Designing an antibody against a D-alanyl carrier protein

A surface that mixes exposed hydrophobic side chains with acidic ones poses a double problem. A binder must cover the nonpolar parts closely, yet offer partners to the polar groups it takes out of water. The D-alanyl carrier protein from Tissierellia presents such a site, and the binder here is an antibody Fv. All structures and binding effects described below are inferred by computation, and none has been observed experimentally.

Target sequence: MEEKVFEILEDICEEDLRETPDVNIFEEGFMDSLGLVRFIVEVEEQLGITLGIMELDKEVVNTPNKIIEFLNNRK

Starting antibody: VH: QVQLVESGGGLVKPGGSLRLSCAASGFTFSSYDMTWIRQAPGQGLEWVSYISSSSSYIYYADSVKGRFTISRDNAKNSLFLQMNSLRVEDTAVYYCARHDIFDPTDVWGQGTTVTVSS VL: DIQMTQSPSSLSASVGDRVTITCRASQSIRTFLNWYQQKPGKAPKLLIYAASTLQSGVPSRFSGSGSGTDFTLTISSLQPEDFATYYCQQFGIGNQFTFGQGTRLEIK

Modelled complex:
Amino acid sequence: MEEKVFEILEDICEEDLRETPDVNIFEEGFMDSLGLVRFIVEVEEQLGITLGIMELDKEVVNTPNKIIEFLNNRK
Amino acid sequence: QVQLVESGGGLVKPGGSLRLSCAASGFTFSSYDMTWIRQAPGQGLEWVSYISSSSSYIYYADSVKGRFTISRDNAKNSLFLQMNSLRVEDTAVYYCARHDIFDPTDVWGQGTTVTVSS
Amino acid sequence: DIQMTQSPSSLSASVGDRVTITCRASQSIRTFLNWYQQKPGKAPKLLIYAASTLQSGVPSRFSGSGSGTDFTLTISSLQPEDFATYYCQQFGIGNQFTFGQGTRLEIK
Repeated sequence: MEEKVFEILEDICEEDLRETPDVNIFEEGFMDSLGLVRFIVEVEEQLGITLGIMELDKEVVNTPNKIIEFLNNRK
Repeated sequence: QVQLVESGGGLVKPGGSLRLSCAASGFTFSSYDMTWIRQAPGQGLEWVSYISSSSSYIYYADSVKGRFTISRDNAKNSLFLQMNSLRVEDTAVYYCARHDIFDPTDVWGQGTTVTVSS
Repeated sequence: DIQMTQSPSSLSASVGDRVTITCRASQSIRTFLNWYQQKPGKAPKLLIYAASTLQSGVPSRFSGSGSGTDFTLTISSLQPEDFATYYCQQFGIGNQFTFGQGTRLEIK
């Protein structure tokens, strides 16, 4: 799970996020609205987890570690 | 109050250039992705361009790619569209709009009119 | 490129009618679809976000449904102020924000 999430995020953000897993990817400009749409698609295709866009909150899914925690609680 | 105001429209000949501006107020402009959308007379809406909050990501509709350049100045709460090599089919009302899928706030300006004719 | 096709292109209806407008995407857009209302001389107004979420301040007679390629906007009891043109828009798929061609709703 965690390795796949980092792979997806790093591909979208074009940044090495493993060294900074608590960085706010929206405030740093690594992620935007279109990147979030792509993330939702990739998570469903690669991890089998279906996300609704209204289930996501900028305060909950704004760092790699928070995203991983969110997805783990989903499973 | 949340507001977007476009300016810079006008009459221009084919092959000419215009620069549109959009002034934002009443919200944290630097936190939002922004778009330009246009509407030709009597026609539907057509997306033109998108820019992320930090300007890290920029996309264009195929119809304007290579001719239009979107930019923003977050310190001045301003969005811009530089339009070069204008064609008659670029004639439209141009709207700036706030676009953030986490916050479904629908904010559009009232539009500025661009007319491209001989 | 994703194409968005609305049906019908125009519609006449009476106050109090139930109205249904459909939008079809050329490929799956999951729930990444908005509905807008536009009155003559005005900027568009967001009605429905992410296929089914009603925007704040929009009357509850408006509803949206669907996922994948087929989407529906429903007005349960048409009011005089609802005569307008309605647009669907896919957002984000293929780094695009594609609008449907619009549905003009006229008073009968």

Antibody residues are marked HC for the heavy chain or LC for the light chain and numbered sequentially along each; unmarked residues belong to the target. Each candidate is made from the best design so far, the incumbent, and compared with it. Mutations carry forward only when a candidate replaces the incumbent.

The first candidate changes LC Phe32 to Gly and is predicted to bind much more weakly. The original ring, in CDR-L1, lies against target Val37, Ile40 and Ile53. The mutant cannot be placed reliably on the target, but a likely explanation is that glycine leaves this hydrophobic patch uncovered.

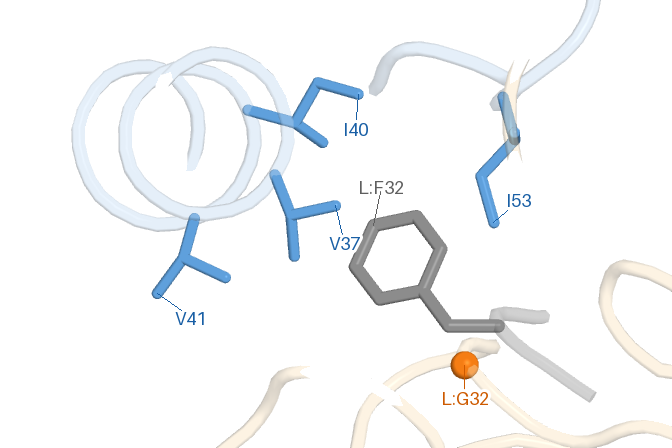
LC Phe32 to Gly, with the old side chain in gray, the new residue in orange, and target Val37, Ile40, Val41 and Ile53 in blue. Here and below, any dashes link polar atoms that lie close in one sampled model; the text follows the consensus of the predictions, so the two can differ.

With HC His99 to Gln and LC Arg30 to Gly, the modelled interaction gets much weaker. In the incumbent, the histidine only grazes Ser33, whereas the arginine rests on Val41 and forms salt bridges with Glu44 and Glu45. Losing that charge pairing is a plausible cause, although the mutant's binding geometry is uncertain and the mutations cannot be judged separately.

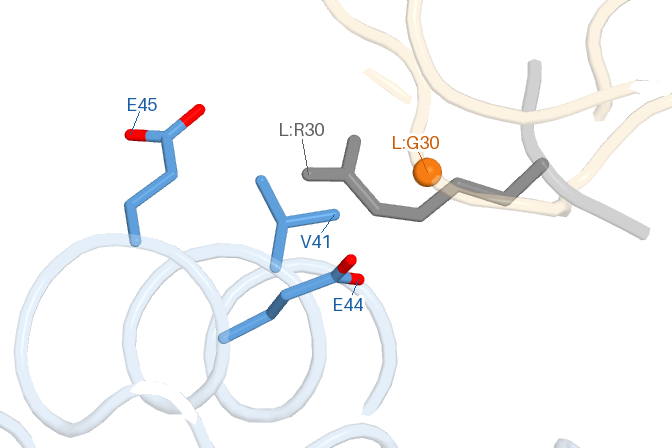
LC Arg30 to Gly, beside target Val41, Glu44 and Glu45.

Changing HC Ser52 to Asp weakens the modelled interaction. Either side chain at this CDR-H2 position sits against target Asp32, but aspartate brings a like charge, which probably repels it. Elsewhere, LC Arg30 loses its salt bridge to Glu45.

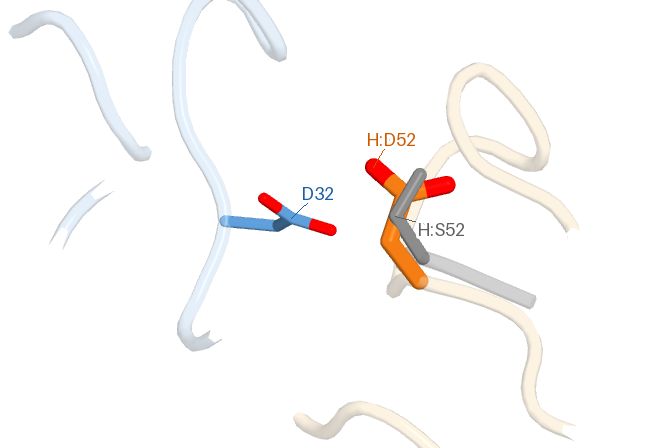
HC Ser52 to Asp, next to target Asp32.

The candidate with HC Ile101 to Leu is predicted to bind more weakly. Both isomers contact Ser33, Leu36 and Ile53 from CDR-H3, so the contacts do not explain the difference. Isoleucine branches closer to the backbone, which may suit the shape of the loop.

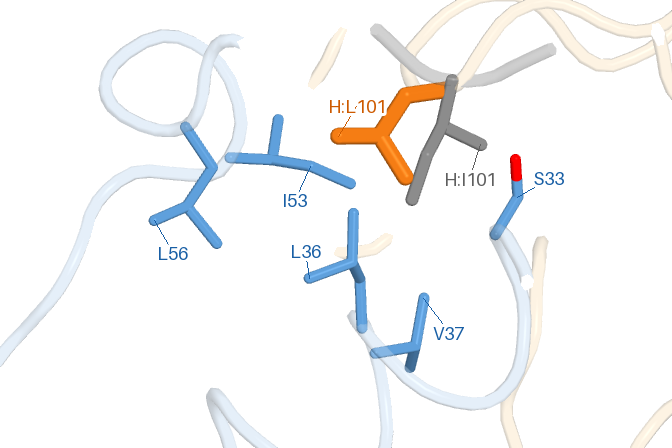
HC Ile101 to Leu, among target Ser33, Leu36, Val37, Ile53 and Leu56.

Combining HC Ile101 to Tyr with HC Phe102 to Leu gives a weaker modelled interaction. Tyrosine keeps the partners of isoleucine. The phenylalanine, however, nestles among Phe26, Leu36, Leu56, Asp57, Lys58 and Val61, while the leucine here merely brushes Ile53 and Met54. That lost packing may outweigh a new contact between LC Asn95 and Leu34, but either mutation could be responsible.

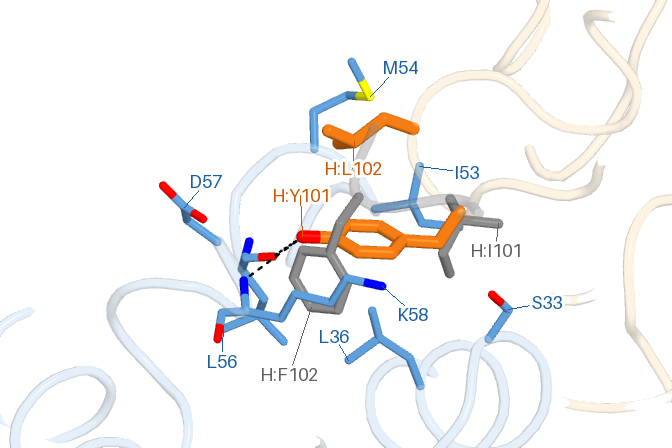
HC Ile101 to Tyr and HC Phe102 to Leu, with target Ser33, Leu36, Ile53, Met54, Leu56 and Lys58.

After the mutation of HC Tyr57 to Ser, predicted binding is weaker. This CDR-H2 tyrosine lies on Phe30 and Asp32 and hydrogen bonds to the backbone of Ile12 and Phe30. Serine bonds to Asp32 instead, and HC Tyr50 loses its own bond to that residue. A hydroxyl group apparently needs the reach and surface of the ring to serve here.

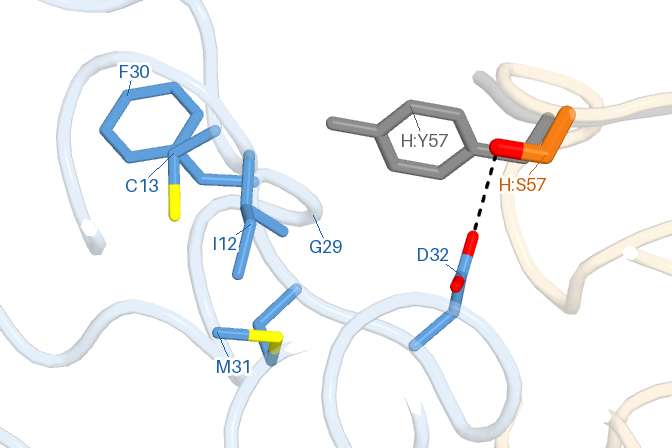
HC Tyr57 to Ser, near target Ile12, Phe30 and Asp32.

A candidate carrying HC Ser54 to Asn and LC Phe32 to Leu is predicted to bind far more weakly. The HC position stays peripheral, skimming Gly29 before and Glu28 as well afterward. The leucine retains Val37 and Ile53 but misses Ile40, and LC Phe91 comes away from Ile53. Poorer hydrophobic coverage would agree with the earlier glycine result, though the asparagine may contribute.

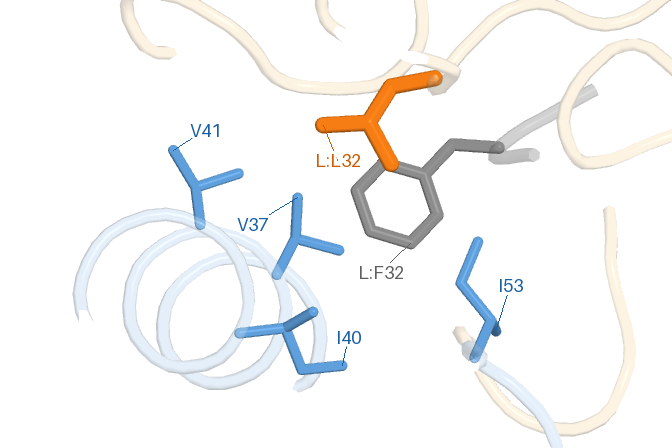
LC Phe32 to Leu, facing target Val37, Ile40, Val41 and Ile53.

Pairing HC Asp33 to Val with HC Tyr57 to His makes the modelled interaction weaker. The aspartate, in CDR-H1, hydrogen bonds to the side chain and backbone of target Ser33; valine cannot, and only grazes Asp32. Histidine keeps just faint contact with the tyrosine's partners. HC Tyr50 gains a bond to the Leu34 backbone, but some packing on Leu34, Ile53 and Asp57 disappears. Both mutations may share the cost.

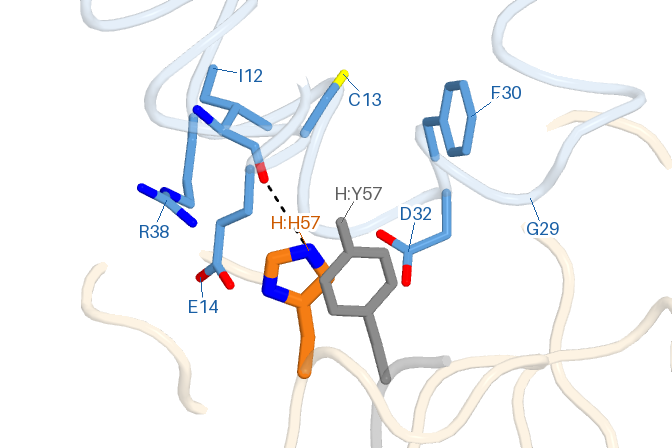
HC Tyr57 to His, with target residues including Ile12, Phe30 and Asp32.

For LC Ile93 to Tyr, the prediction is much weaker binding. The isoleucine, in CDR-L3, lightly touches Val37 and Val41, and tyrosine finds no stable contact. HC Pro104 gains Met54, while HC Tyr57 loses its bond to the Ile12 backbone. The local contacts hardly explain so large an effect; perhaps the bulky ring shifts how the antibody sits.

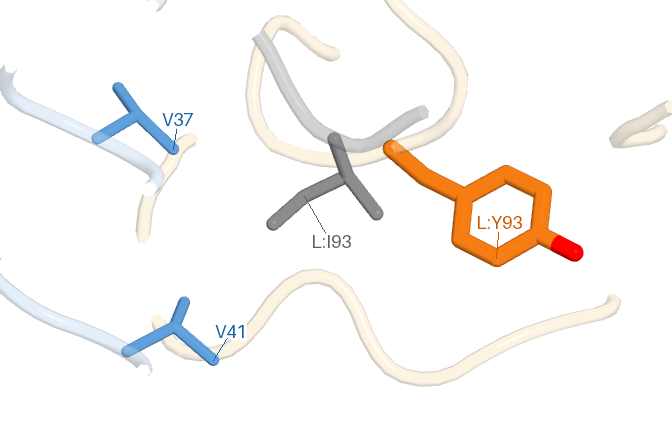
LC Ile93 to Tyr, shown with target Val37 and Val41.

Mutating HC Asp33 to Asn greatly weakens the modelled interaction. It removes a negative charge close to target Asp32, which might seem helpful. Yet asparagine keeps only the bond to the Ser33 side chain and loses the one to its backbone. HC Ser56 also releases Gly29, and HC Tyr57 releases Phe30. The carboxylate's hydrogen bonding appears to be worth more than its repulsion costs.

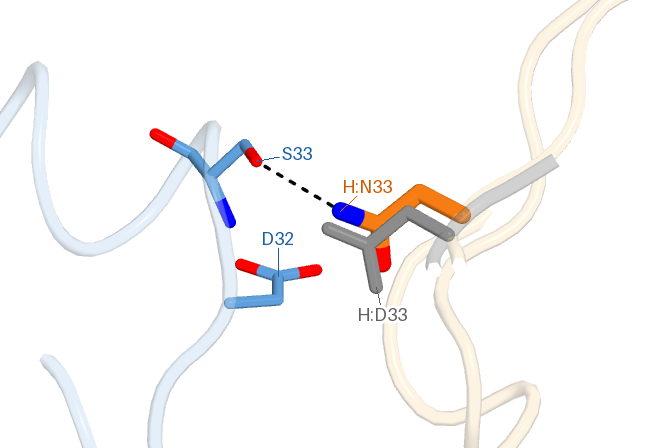
HC Asp33 to Asn, beside target Asp32 and Ser33.

LC Gly92 to Glu yields a candidate predicted to bind much more weakly. The glycine lies just within reach of Leu34 and Val37, and glutamate only skims Val41. LC Ile93 gains contact with Arg38, but LC Phe32 loses Ile40 and HC Ser56 loses its bond to Gly29. There may be little room for a charged side chain beside this nonpolar surface.

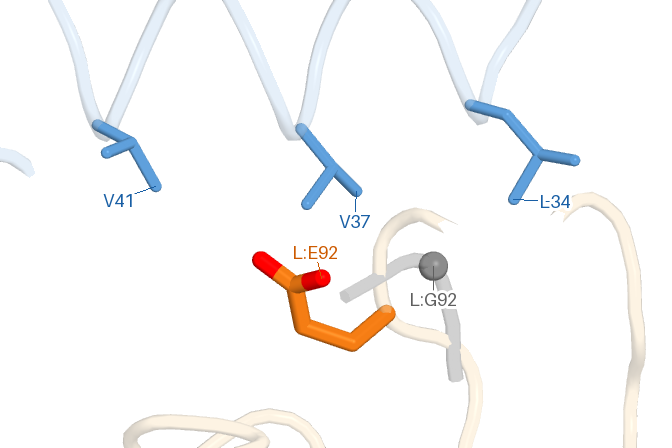
LC Gly92 to Glu, near target Leu34, Val37 and Val41.

With HC Phe102 to Leu and LC Phe97 to Leu, the modelled interaction gets stronger, and this candidate becomes the incumbent. HC Leu102 holds Leu36, Leu56 and Lys58 but gives up Phe26, Asp57 and Val61. In CDR-L3, LC Leu97 only brushes Leu34, against which the ring had packed, and HC Ile101 loses Ile53. These reduced contacts do not explain the gain, nor can this comparison alone assign it to either mutation.

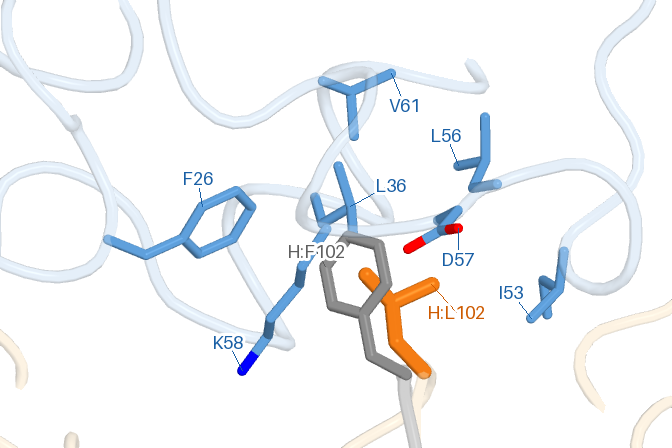
HC Phe102 to Leu, among target Phe26, Leu36, Leu56, Asp57, Lys58 and Val61.

Changing HC Ser31 to Gly leaves predicted binding about the same, so the incumbent stays. Both residues make only marginal contact with Lys58, which suggests that this CDR-H1 side chain contributes little.

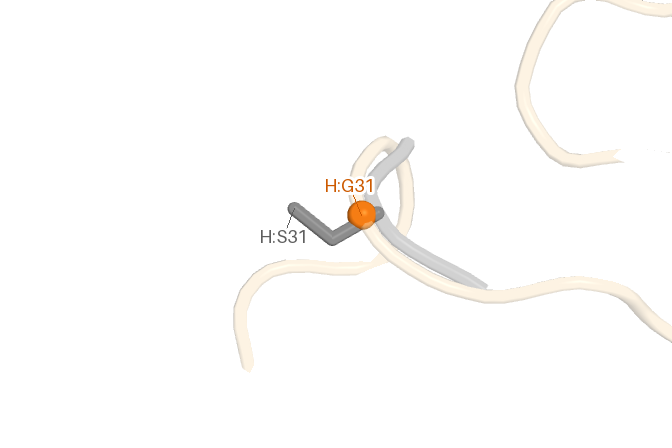
HC Ser31 to Gly, with no target residue near enough to be drawn.

The mutation LC Arg30 to Glu makes the modelled interaction weaker. Packing on Val41 and the salt bridges to Glu44 and Glu45 give way to a negative charge near Glu44. HC Ile101 regains Ile53, but this probably cannot offset turning attraction into repulsion.

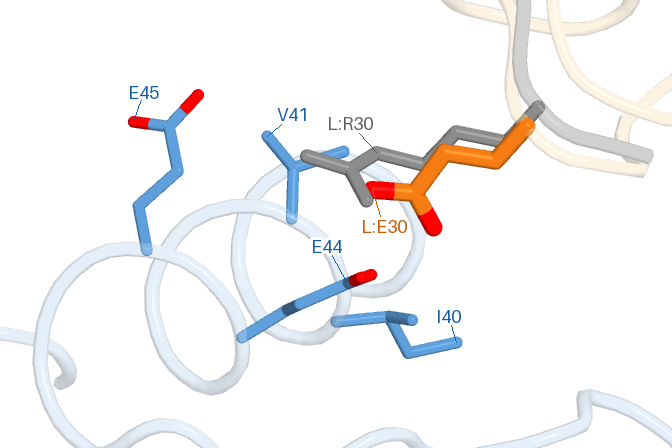
LC Arg30 to Glu, facing target Ile40, Val41, Glu44 and Glu45.

When HC Tyr50 to Val accompanies LC Arg30 to Lys, the candidate is predicted to bind far more weakly. The CDR-H2 tyrosine covers Asp32 and Leu34 and hydrogen bonds to Asp32 and the Ser33 backbone; valine keeps only Leu34. Lysine preserves Val41 and Glu44 but misses Glu45. Nearby hydrogen bonds also rearrange: HC Asp33 switches from Ser33 to the Leu34 backbone, HC Ser52 gains Asp32, and HC Ser56 loses Gly29. Either mutation, or both, may account for the decline.

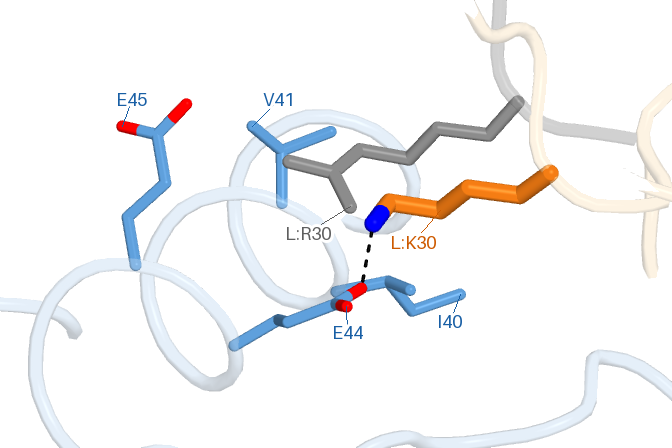
LC Arg30 to Lys, with target Ile40, Val41, Glu44 and Glu45.

HC Tyr50 to Leu, made alone, leaves the modelled interaction much weaker. Leucine scarcely reaches Leu34, and its side chain cannot hydrogen bond. HC Tyr59 picks up a bond to Asp32 and HC Tyr57 meets Met31, while LC Thr53 loses Met54. As the valine candidate also suggests, hydrophobicity alone seems a poor substitute for a ring bearing a hydroxyl.

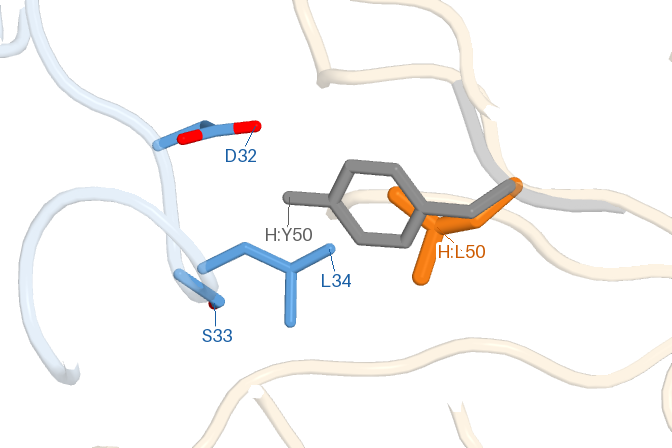
HC Tyr50 to Leu, beside target Asp32, Ser33 and Leu34.

Reverting HC Leu102 to Phe gives a candidate predicted to bind more tightly, and it takes over as incumbent. The ring adds Phe26, Asp57 and Val61 to the leucine's partners, probably filling the pocket better. HC Ile101 trades Val37 for Ile53, and HC Asp100 loses its salt bridge to Lys58. Only LC Phe97 to Leu now separates the incumbent from the start, so the earlier paired gain can be traced to that mutation. A favorable pair can thus conceal an unfavorable member.

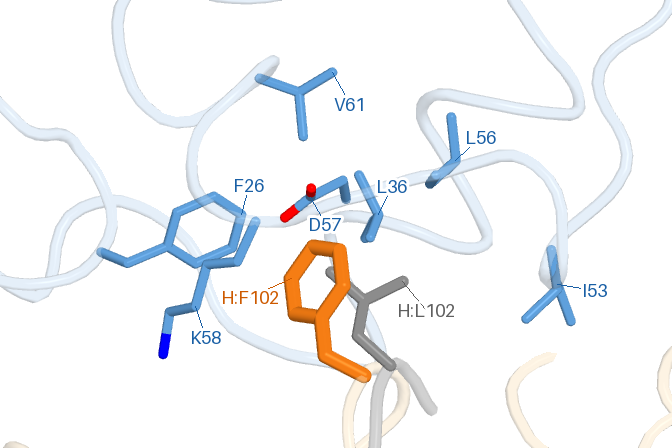
HC Leu102 to Phe, among target Phe26, Leu36, Leu56, Asp57, Lys58 and Val61.

With HC His99 to Phe, the modelled interaction gets stronger, and the mutation is kept. Histidine at this CDR-H3 position only grazes Ser33 and Leu34, whereas phenylalanine packs against both. The larger, nonpolar ring plausibly closes a gap in the interface.

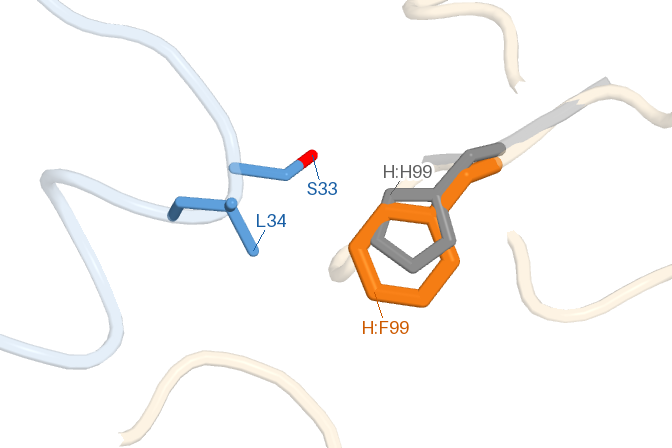
HC His99 to Phe, next to target Ser33 and Leu34.

The best design overall therefore carries HC His99 to Phe and LC Phe97 to Leu. It is predicted to bind much more tightly than the starting antibody, and its interface is modelled with confidence.

Final antibody: VH: QVQLVESGGGLVKPGGSLRLSCAASGFTFSSYDMTWIRQAPGQGLEWVSYISSSSSYIYYADSVKGRFTISRDNAKNSLFLQMNSLRVEDTAVYYCARFDIFDPTDVWGQGTTVTVSS VL: DIQMTQSPSSLSASVGDRVTITCRASQSIRTFLNWYQQKPGKAPKLLIYAASTLQSGVPSRFSGSGSGTDFTLTISSLQPEDFATYYCQQFGIGNQLTFGQGTRLEIK

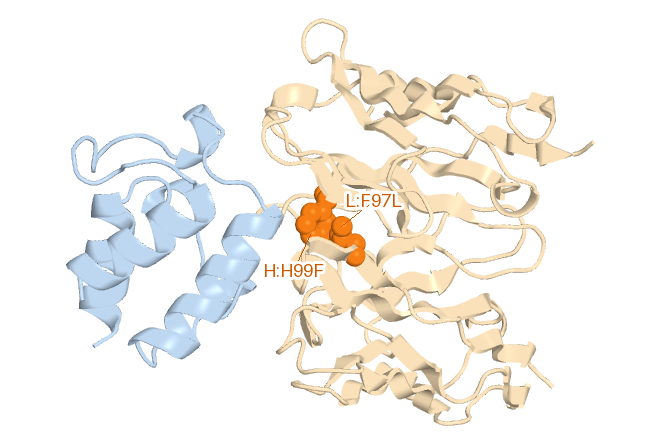
The whole final complex, with the target in pale blue, the antibody in pale orange, and the side chains that differ from the start as orange spheres.

The predictions favor a binder that matches each part of this site in kind. Around target Asp32 and Ser33, they favor specific hydrogen bonding from HC Asp33 and HC Tyr50, with HC Tyr57 reaching the nearby backbone. The nonpolar surface calls for well-fitted hydrophobic side chains: HC Phe99 against Ser33 and Leu34, branched HC Ile101 against Leu36 and Ile53, HC Phe102 in the pocket by Phe26 and Leu56, and LC Phe32 across Val37, Ile40 and Ile53. The acidic edge at Glu44 and Glu45 is best met by the positive charge of LC Arg30.

The predictions disfavor shrinking those aromatic residues, neutralizing HC Asp33, or putting acids at HC position 52 or LC positions 30 and 92. Bulk seems to help only where it fits, and in CDR-L3 the preference is for LC Gly92, LC Ile93 and LC Leu97 over the larger residues compared with them.